Biochemist: How does a binder cover greasy helical side chains while satisfying the acidic groups among them? That is the problem with this HTH hxlR-type domain-containing protein from Cyanophyceae.

The target is: MDHQRGFQQGEHQGECKAELALKVIQGRWSVLILRELVDGIQRFSDLQRALEGVSQKVLTAQLRDLEADGVVHRTIHPEVPPRVDYALTDLGIELLPVLDGLHAWGERQADFNAASR

The starting 83-residue minibinder is: LAGMIEGSPEWERELAKLIAEFRRKARAIKPDLYMAFRAYMKGNGASDERVDADFEFMFSGIERRIPRAMRRLLRRRVREANQ

A model of the two together, with the target as the first chain:
């Protein structure tokens, strides 16, 4: 099997979808934020309202992490008062199949464990 | 891209290109994804059989969801081209 070389040496943390997906699902709020953005652009207040229990400080930090990862894009509209919108990037949309596949796998694990069911 | 109508022959051709391209990329990284998945599962005590079965389940789930994601991506790109 020919593996893209060079995954390592000299290479920065790239946009390897597997590594990025694993990083994103480790964040408590990250997956929930991405799911809220699936259907379109959301304002910060809409996200906070949809994500019950998240503080403004935590949501801000989570959104900044997702922006730094290239998964979410923040746009500031020069209105009065200014409006800040969040949306998935192309990379964020490309992550959706991966996150959904991991979710389905996780549900299978829960069913198996409950059964020992 | 600007003015492209969802469902038109042009749209369907572009969508098929995106789907095929993403599937090629997914197959190209599949071995690396497997190794990361295996490392995680073995670190949690999984048998080799379980690693392989669970990986195939997870990866087939990814592949099955590619068309919907590419349709979303194409919609976004057309919307942006119209701005």
């Amino acid at each position: 099997m020919d593996h893209q070389r060079g995954f390592q040496q000299g290479e920065h943390q790239g946009e390897c979808k597997a590594e990025l997906a694993l990083k994103v699902i480790q964040g408590r709020w990250s997956v929930l934020i991405l799911r809220e953005l699936v259907d379109g652009i959301q304002r910060f207040s809409d996200l906070q309202r949809a994500l019950e229990g998240v503080s403004q400080k935590v949501l801000t930090a989570q959104l900044r992490d997702l922006e730094a990862d290239g998964v979410v894009h923040r746009t500031i509209h020069p209105e009065v008062p200014p409006r800040v919108d969040y949306a998935l990037t192309d990379l964020g949309i490309e992550l959706l199949p991966v996150l959904d596949g991991l979710h389905a796998w996780g549900e299978r694990q829960a069913d198996f464990n409950a059964a020992s069911r | 891209l600007a003015g492209m109508i969802e469902g038109s022959p042009e749209w369907e051709r572009e969508l098929a290109k995106l789907i095929a391209e993403f599937r090629r990329k997914a197959r190209a990284i599949k071995p690396d994804l497997y190794m990361a998945f295996r490392a995680y599962m073995k670190g949690n005590g999984a048998s080799d059989e379980r690693v392989d079965a669970d990986f195939e389940f997870m990866f087939s789930g990814i592949e099955r969801r590619i068309p919907r994601a590419m349709r979303r991506l194409l919609r976004r790109r057309v919307r942006e081209a119209n701005q």

Structural biologist: Its two helices meet target Trp105, and the second runs past target Pro97 to Asp90. All structures and binding changes here are computed, and none is confirmed by measurement.

Biochemist: Would you expect histidine in place of Met58, with isoleucine in place of Arg79, to help this binder engage?

Structural biologist: No, it should greatly hinder engagement. Met58 lies against target Leu102 and Trp105, while Arg79 has no lasting contact. The mutant cannot be placed reliably. Polar histidine may suit that greasy patch poorly, but either edit could be responsible.

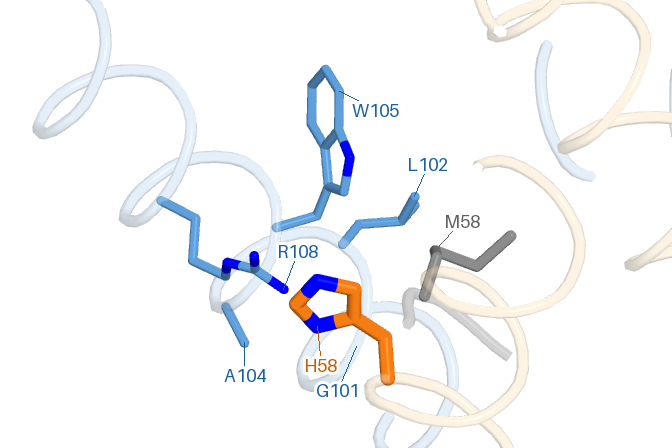
Histidine (orange) replaces binder Met58 (gray), with target Leu102 and Trp105 in blue. Only one of the repeated predictions is pictured each time, with dashes for its possible hydrogen bonds; a bond that most other predictions lack is treated as absent in the text.

Biochemist: Does valine in place of Leu73, with alanine in place of Arg76, reduce affinity?

Structural biologist: Yes, predicted affinity decreases. Both original residues touch target Asp90 and Ile93, with Arg76 supplying a salt bridge. Shorter side chains may not reach, though the mutant's pose is uncertain.

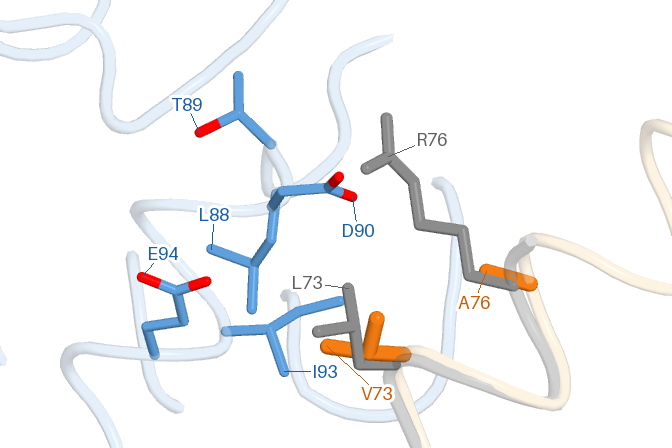
Binder Val73 and Ala76 are overlaid on the earlier pose, with target Asp90 and Ile93.

Biochemist: Does tyrosine in place of Phe37 favour or disfavour binding?

Structural biologist: It is predicted to disfavour binding. Phe37, on the first helix, rests against target Trp105. No dependable pose emerges, but an added hydroxyl may be costly to bury there.

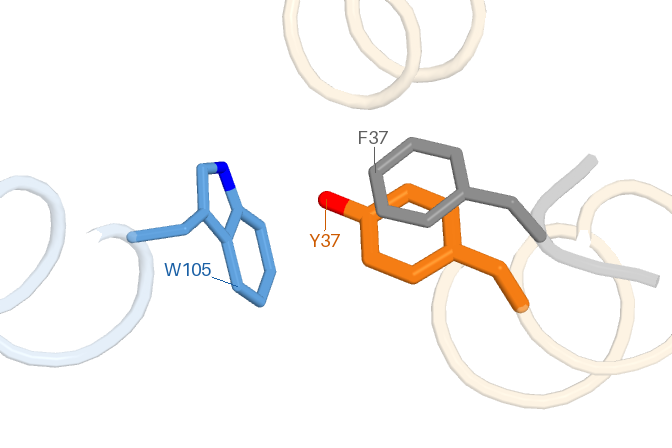
Tyrosine replaces binder Phe37, shown with target Trp105.

Biochemist: With histidine in place of Met70, would the binder lose grip?

Structural biologist: Yes, its modelled grip loosens. Met70 only grazes target Glu94, and the mutant's placement is unclear, so contacts offer little explanation.

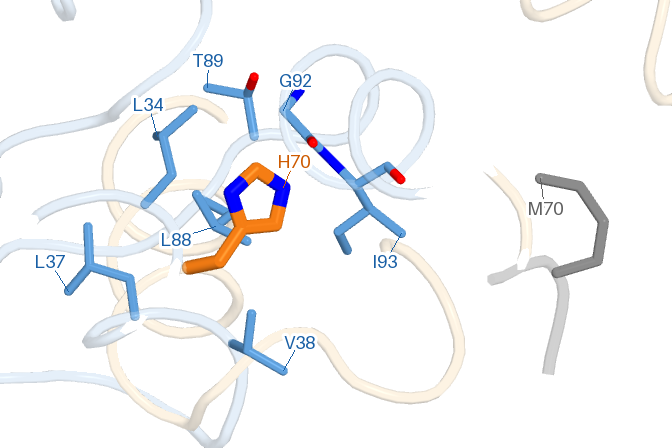
Binder His70 is overlaid on the earlier pose, with target Val38 and Ile93.

Biochemist: Would lysine in place of Phe37 give me a better binder?

Structural biologist: No, a worse one is predicted. The aromatic partner for target Trp105 is gone, and the pose is unresolved. Taken with tyrosine, this suggests the position prefers a wholly nonpolar side chain.

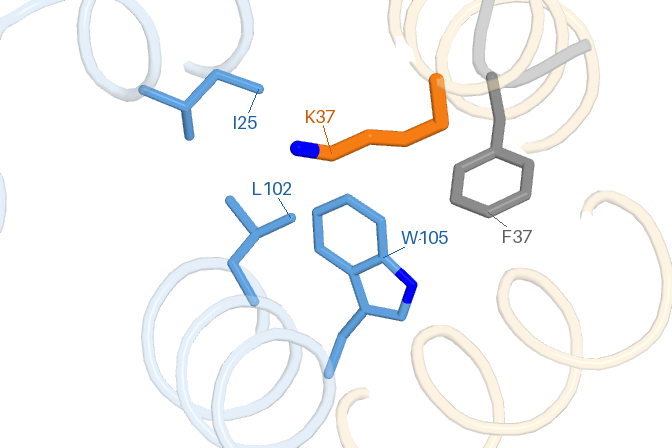
Lysine replaces binder Phe37, shown with target Ile25, Leu102 and Trp105.

Biochemist: Does tyrosine in place of Met41, with glutamine in place of Arg76, cost us anything?

Structural biologist: Yes, predicted binding falls. Met41 touches target Trp105, where a rigid ring might crowd, and neutral glutamine cannot form the salt bridge to target Asp90. The pose is unreliable, and the two effects cannot be separated.

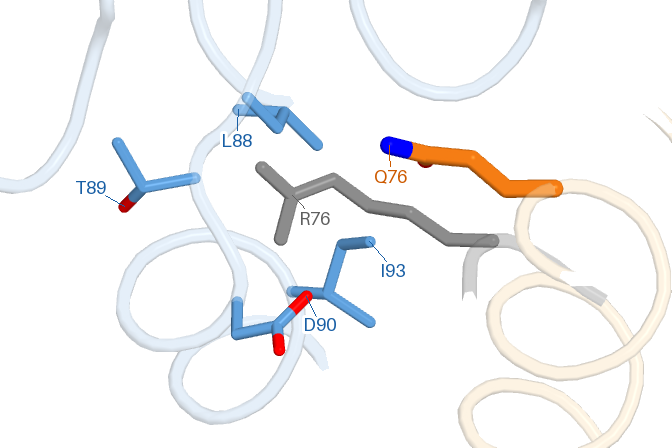
Glutamine replaces binder Arg76, shown with target Thr89, Asp90 and Ile93.

Biochemist: Would you expect isoleucine in place of Phe22 to help engagement?

Structural biologist: No, modelled engagement seems unaffected. Both side chains lean on target Glu94, so the ring appears dispensable. The starting design remains the current lead.

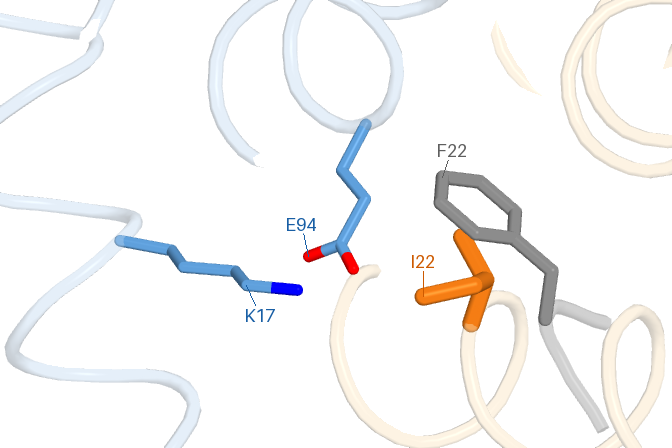
Isoleucine replaces binder Phe22, shown with target Lys17 and Glu94.

Biochemist: Does valine in place of Pro31, with leucine in place of Asp32, reduce affinity?

Structural biologist: Yes, computed affinity decreases. Neither original residue touches the target consistently, and the mutant has no clear pose, so contacts don't explain it.

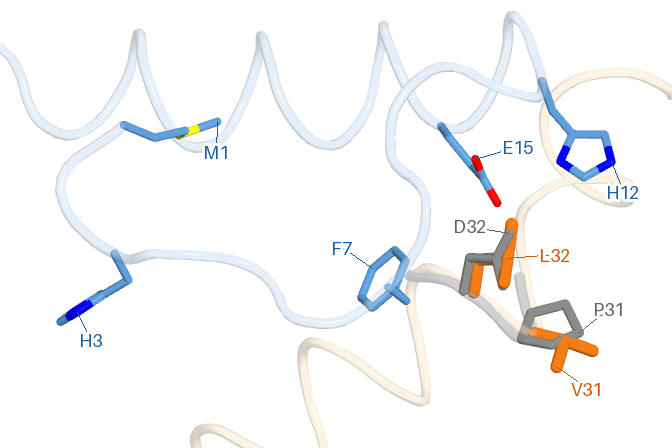
Valine and leucine replace binder Pro31 and Asp32, shown with target Phe7, His12 and Glu15.

Biochemist: Comment on whether lysine in place of Arg76 favours or disfavours binding.

Structural biologist: It strongly favours predicted binding, and this mutant becomes the current lead. Lysine keeps the salt bridge to target Asp90 and the packing against target Thr89 and Ile93, but drops a hydrogen bond to the target's Leu88 backbone. Its smaller charged tip may fit more easily, though contacts alone don't explain so large a gain.

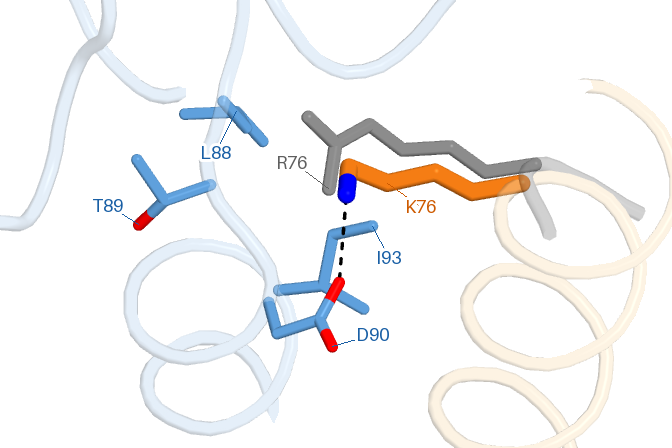
Lysine replaces binder Arg76, shown with target Leu88, Thr89, Asp90 and Ile93.

Biochemist: With methionine in place of Lys76, would it lose grip?

Structural biologist: Yes, its predicted grip loosens sharply. Methionine touches target Asp90 and Ile93 but forms no salt bridge, suggesting the charge matters. A new contact between binder Phe22 and target Pro97 does not compensate.

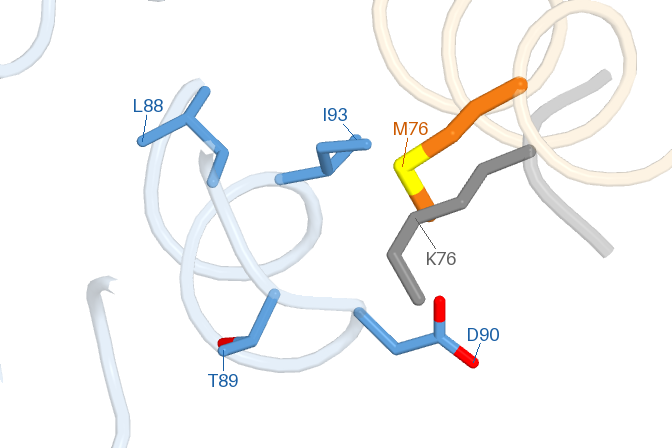
Methionine replaces binder Lys76, shown with target Asp90 and Ile93.

Biochemist: Would ordering asparagine in place of Met58, with phenylalanine in place of Leu73, give me a better binder?

Structural biologist: No, a far worse one is expected, with no trustworthy pose. Asparagine may forfeit methionine's greasy contact with target Leu102 and Trp105, while phenylalanine may crowd leucine's spot against target Asp90 and Ile93.

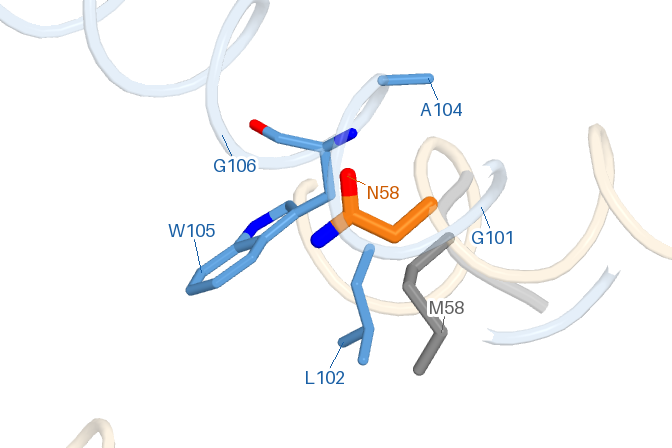
Binder Asn58 is overlaid on the earlier pose, with target Leu102 and Trp105.

Biochemist: Does asparagine in place of Arg65, with leucine in place of Arg77, cost us anything?

Structural biologist: Yes, much predicted binding is lost. Asn65 still meets target Pro97 and Asp100, but Leu77 merely brushes target Asp90, where arginine makes a salt bridge. Binder Arg50 and Lys76 also lose contact with target Phe112 and Thr89, respectively. The missing charge is a plausible cause, though not isolated.

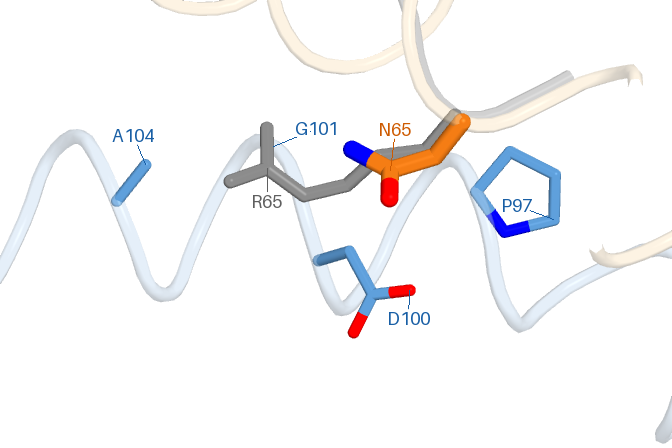
Asparagine replaces binder Arg65, shown with target Pro97 and Asp100.

Biochemist: Would you expect leucine in place of Phe22 to help engagement?

Structural biologist: Yes, it should help, and it joins Lys76 in the current lead. Leucine still touches target Glu94, which gains a salt bridge from binder Lys25 and packing from binder Met70, although binder Phe57 leaves target Ala104. Since isoleucine makes no difference, leucine's particular shape may let its neighbours settle.

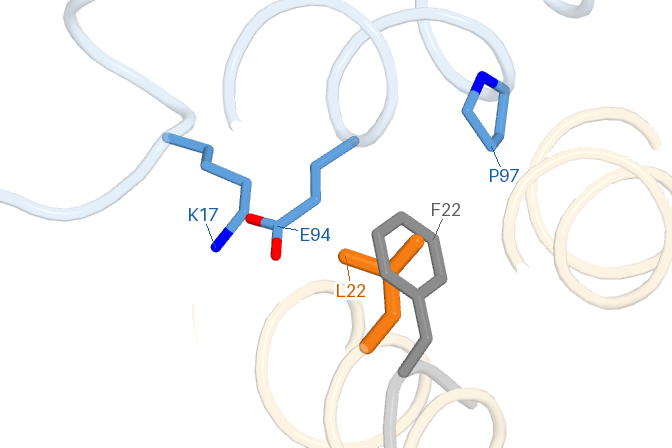
Leucine replaces binder Phe22, shown with target Lys17, Glu94 and Pro97.

Biochemist: Does tyrosine in place of Arg77 reduce affinity?

Structural biologist: Yes, predicted affinity drops steeply. Arg77 pairs with the negative charge of target Asp90, which tyrosine cannot do. That probably matters, although the mutant's pose is uncertain.

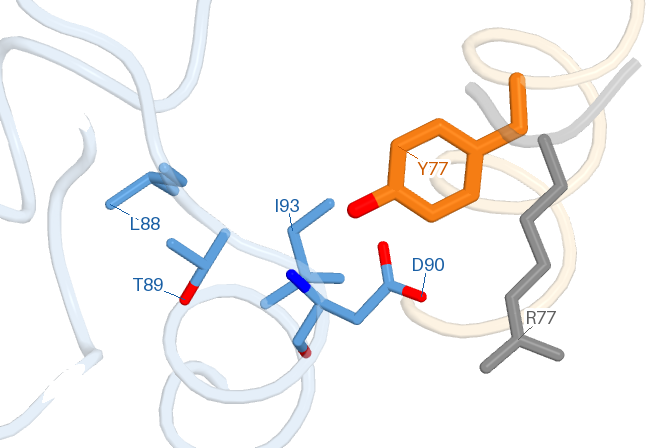
Binder Tyr77 is overlaid on the earlier pose, with target Asp90 and Ile93.

Biochemist: Does tyrosine in place of Phe59, with serine in place of Arg65, favour or disfavour binding?

Structural biologist: The pair favours predicted binding, and both enter the current lead. Ser65 keeps contact with target Pro97 and Asp100 and adds a hydrogen bond to the latter. Binder Asp32 now meets target Ala18, and binder Phe57 regains target Ala104. Position 59 has no consistent contact before or after, but could contribute indirectly.

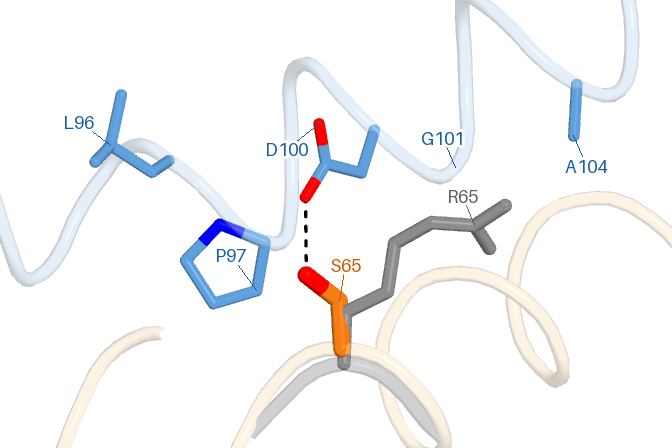
Serine replaces binder Arg65, shown with target Pro97 and Asp100.

Biochemist: With serine in place of Asp32, would it lose grip?

Structural biologist: No, its modelled grip stays about the same, and the current lead keeps aspartate. Contact with target Ala18 fades, and binder Lys25 stops packing against target Lys17, suggesting both contacts are minor.

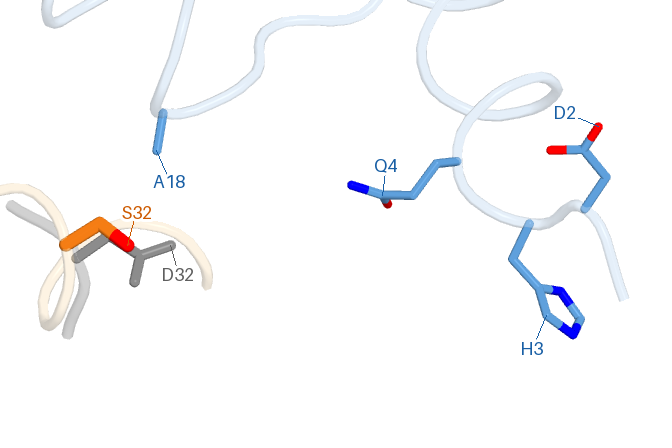
Serine replaces binder Asp32, shown with target His3 and Ala18.

Biochemist: Would lysine in place of Leu73 give me a better binder?

Structural biologist: No, a worse one is predicted. Lysine retains contact with target Asp90 and Ile93 and adds a salt bridge to target Glu94. However, binder Arg72 loses its bridge to target Asp39, and binder Lys25 parts from target Lys17. The new pairing may not repay putting a charge beside a greasy surface.

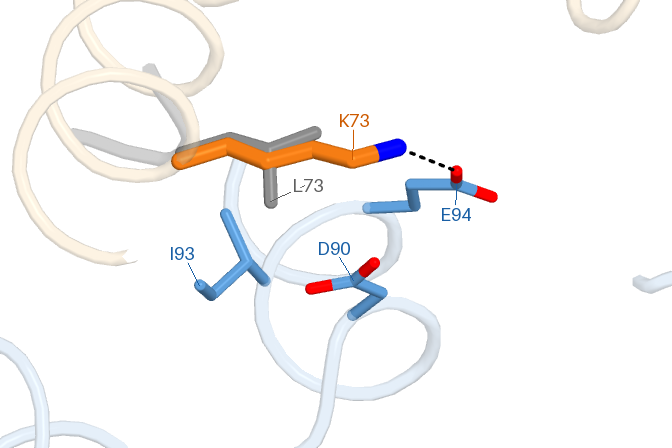
Lysine replaces binder Leu73, shown with target Asp90, Ile93 and Glu94.

Biochemist: Does tyrosine in place of Met70 cost us anything?

Structural biologist: Yes, computed binding falls greatly. Tyrosine keeps the packing against target Glu94 and adds a hydrogen bond, but binder Leu22, Asp32 and Arg72 lose their respective contacts with target Glu94, Ala18 and Asp39. The bulky ring may shift the whole interface.

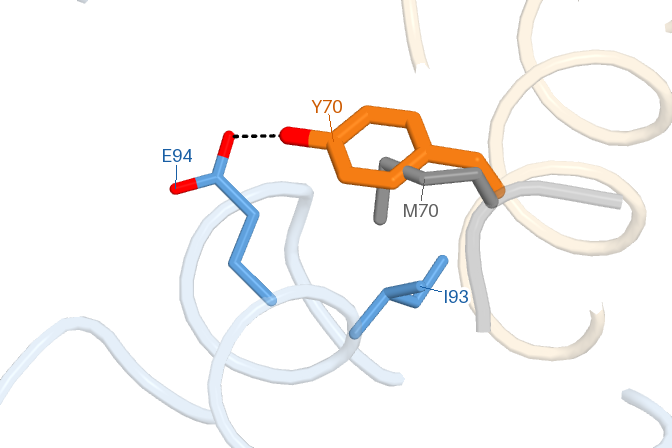
Tyrosine replaces binder Met70, shown with target Ile93 and Glu94.

Biochemist: Would you expect methionine in place of Lys76 to help the current lead engage?

Structural biologist: No, it should hinder engagement here too. Methionine again touches target Asp90 and Ile93 without lysine's salt bridge, suggesting packing alone is not enough.

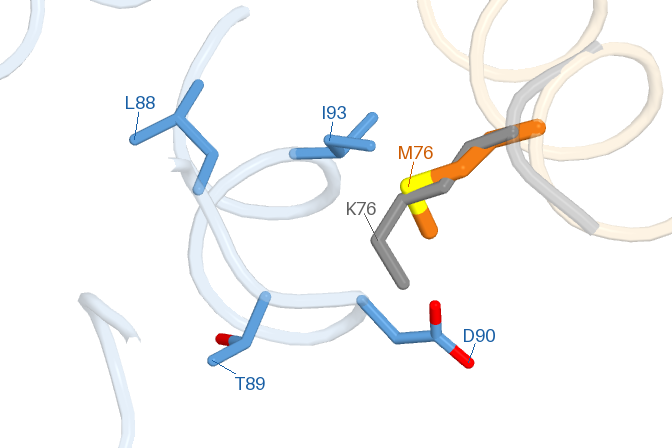
Methionine replaces binder Lys76, shown with target Thr89, Asp90 and Ile93.

Biochemist: Which design comes out best overall?

Structural biologist: The one carrying Leu22, Tyr59, Ser65 and Lys76, predicted to bind far better than the start.

Its sequence is: LAGMIEGSPEWERELAKLIAELRRKARAIKPDLYMAFRAYMKGNGASDERVDADFEFMYSGIERSIPRAMRRLLRKRVREANQ

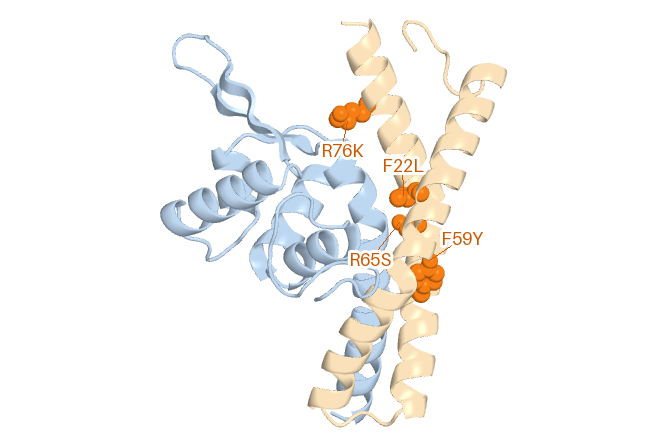
The final complex shows the target in pale blue, the binder in pale orange and the changed side chains as orange spheres.

Biochemist: So what does this target want from a binder?

Structural biologist: The predictions favour nonpolar packing with well-placed charges alongside. Binder Phe37, Tyr40, Met41, Phe57 and Met58 surround target Trp105, with binder Asp54 hydrogen-bonding to it, while binder Ile62 and Leu73 cover target Pro97 and Ile93, respectively. Target Asp90 appears to want positive partners, specifically lysine at binder position 76 and arginine at 77. Leucine is favoured at binder position 22, as is serine at 65 together with tyrosine at 59.

On the binder, the predictions argue against removing the charge at 76 or 77, adding polarity at 37, 73 or probably 58, and putting a ring at 70. An extra hydrogen bond or salt bridge may not help if other contacts give way.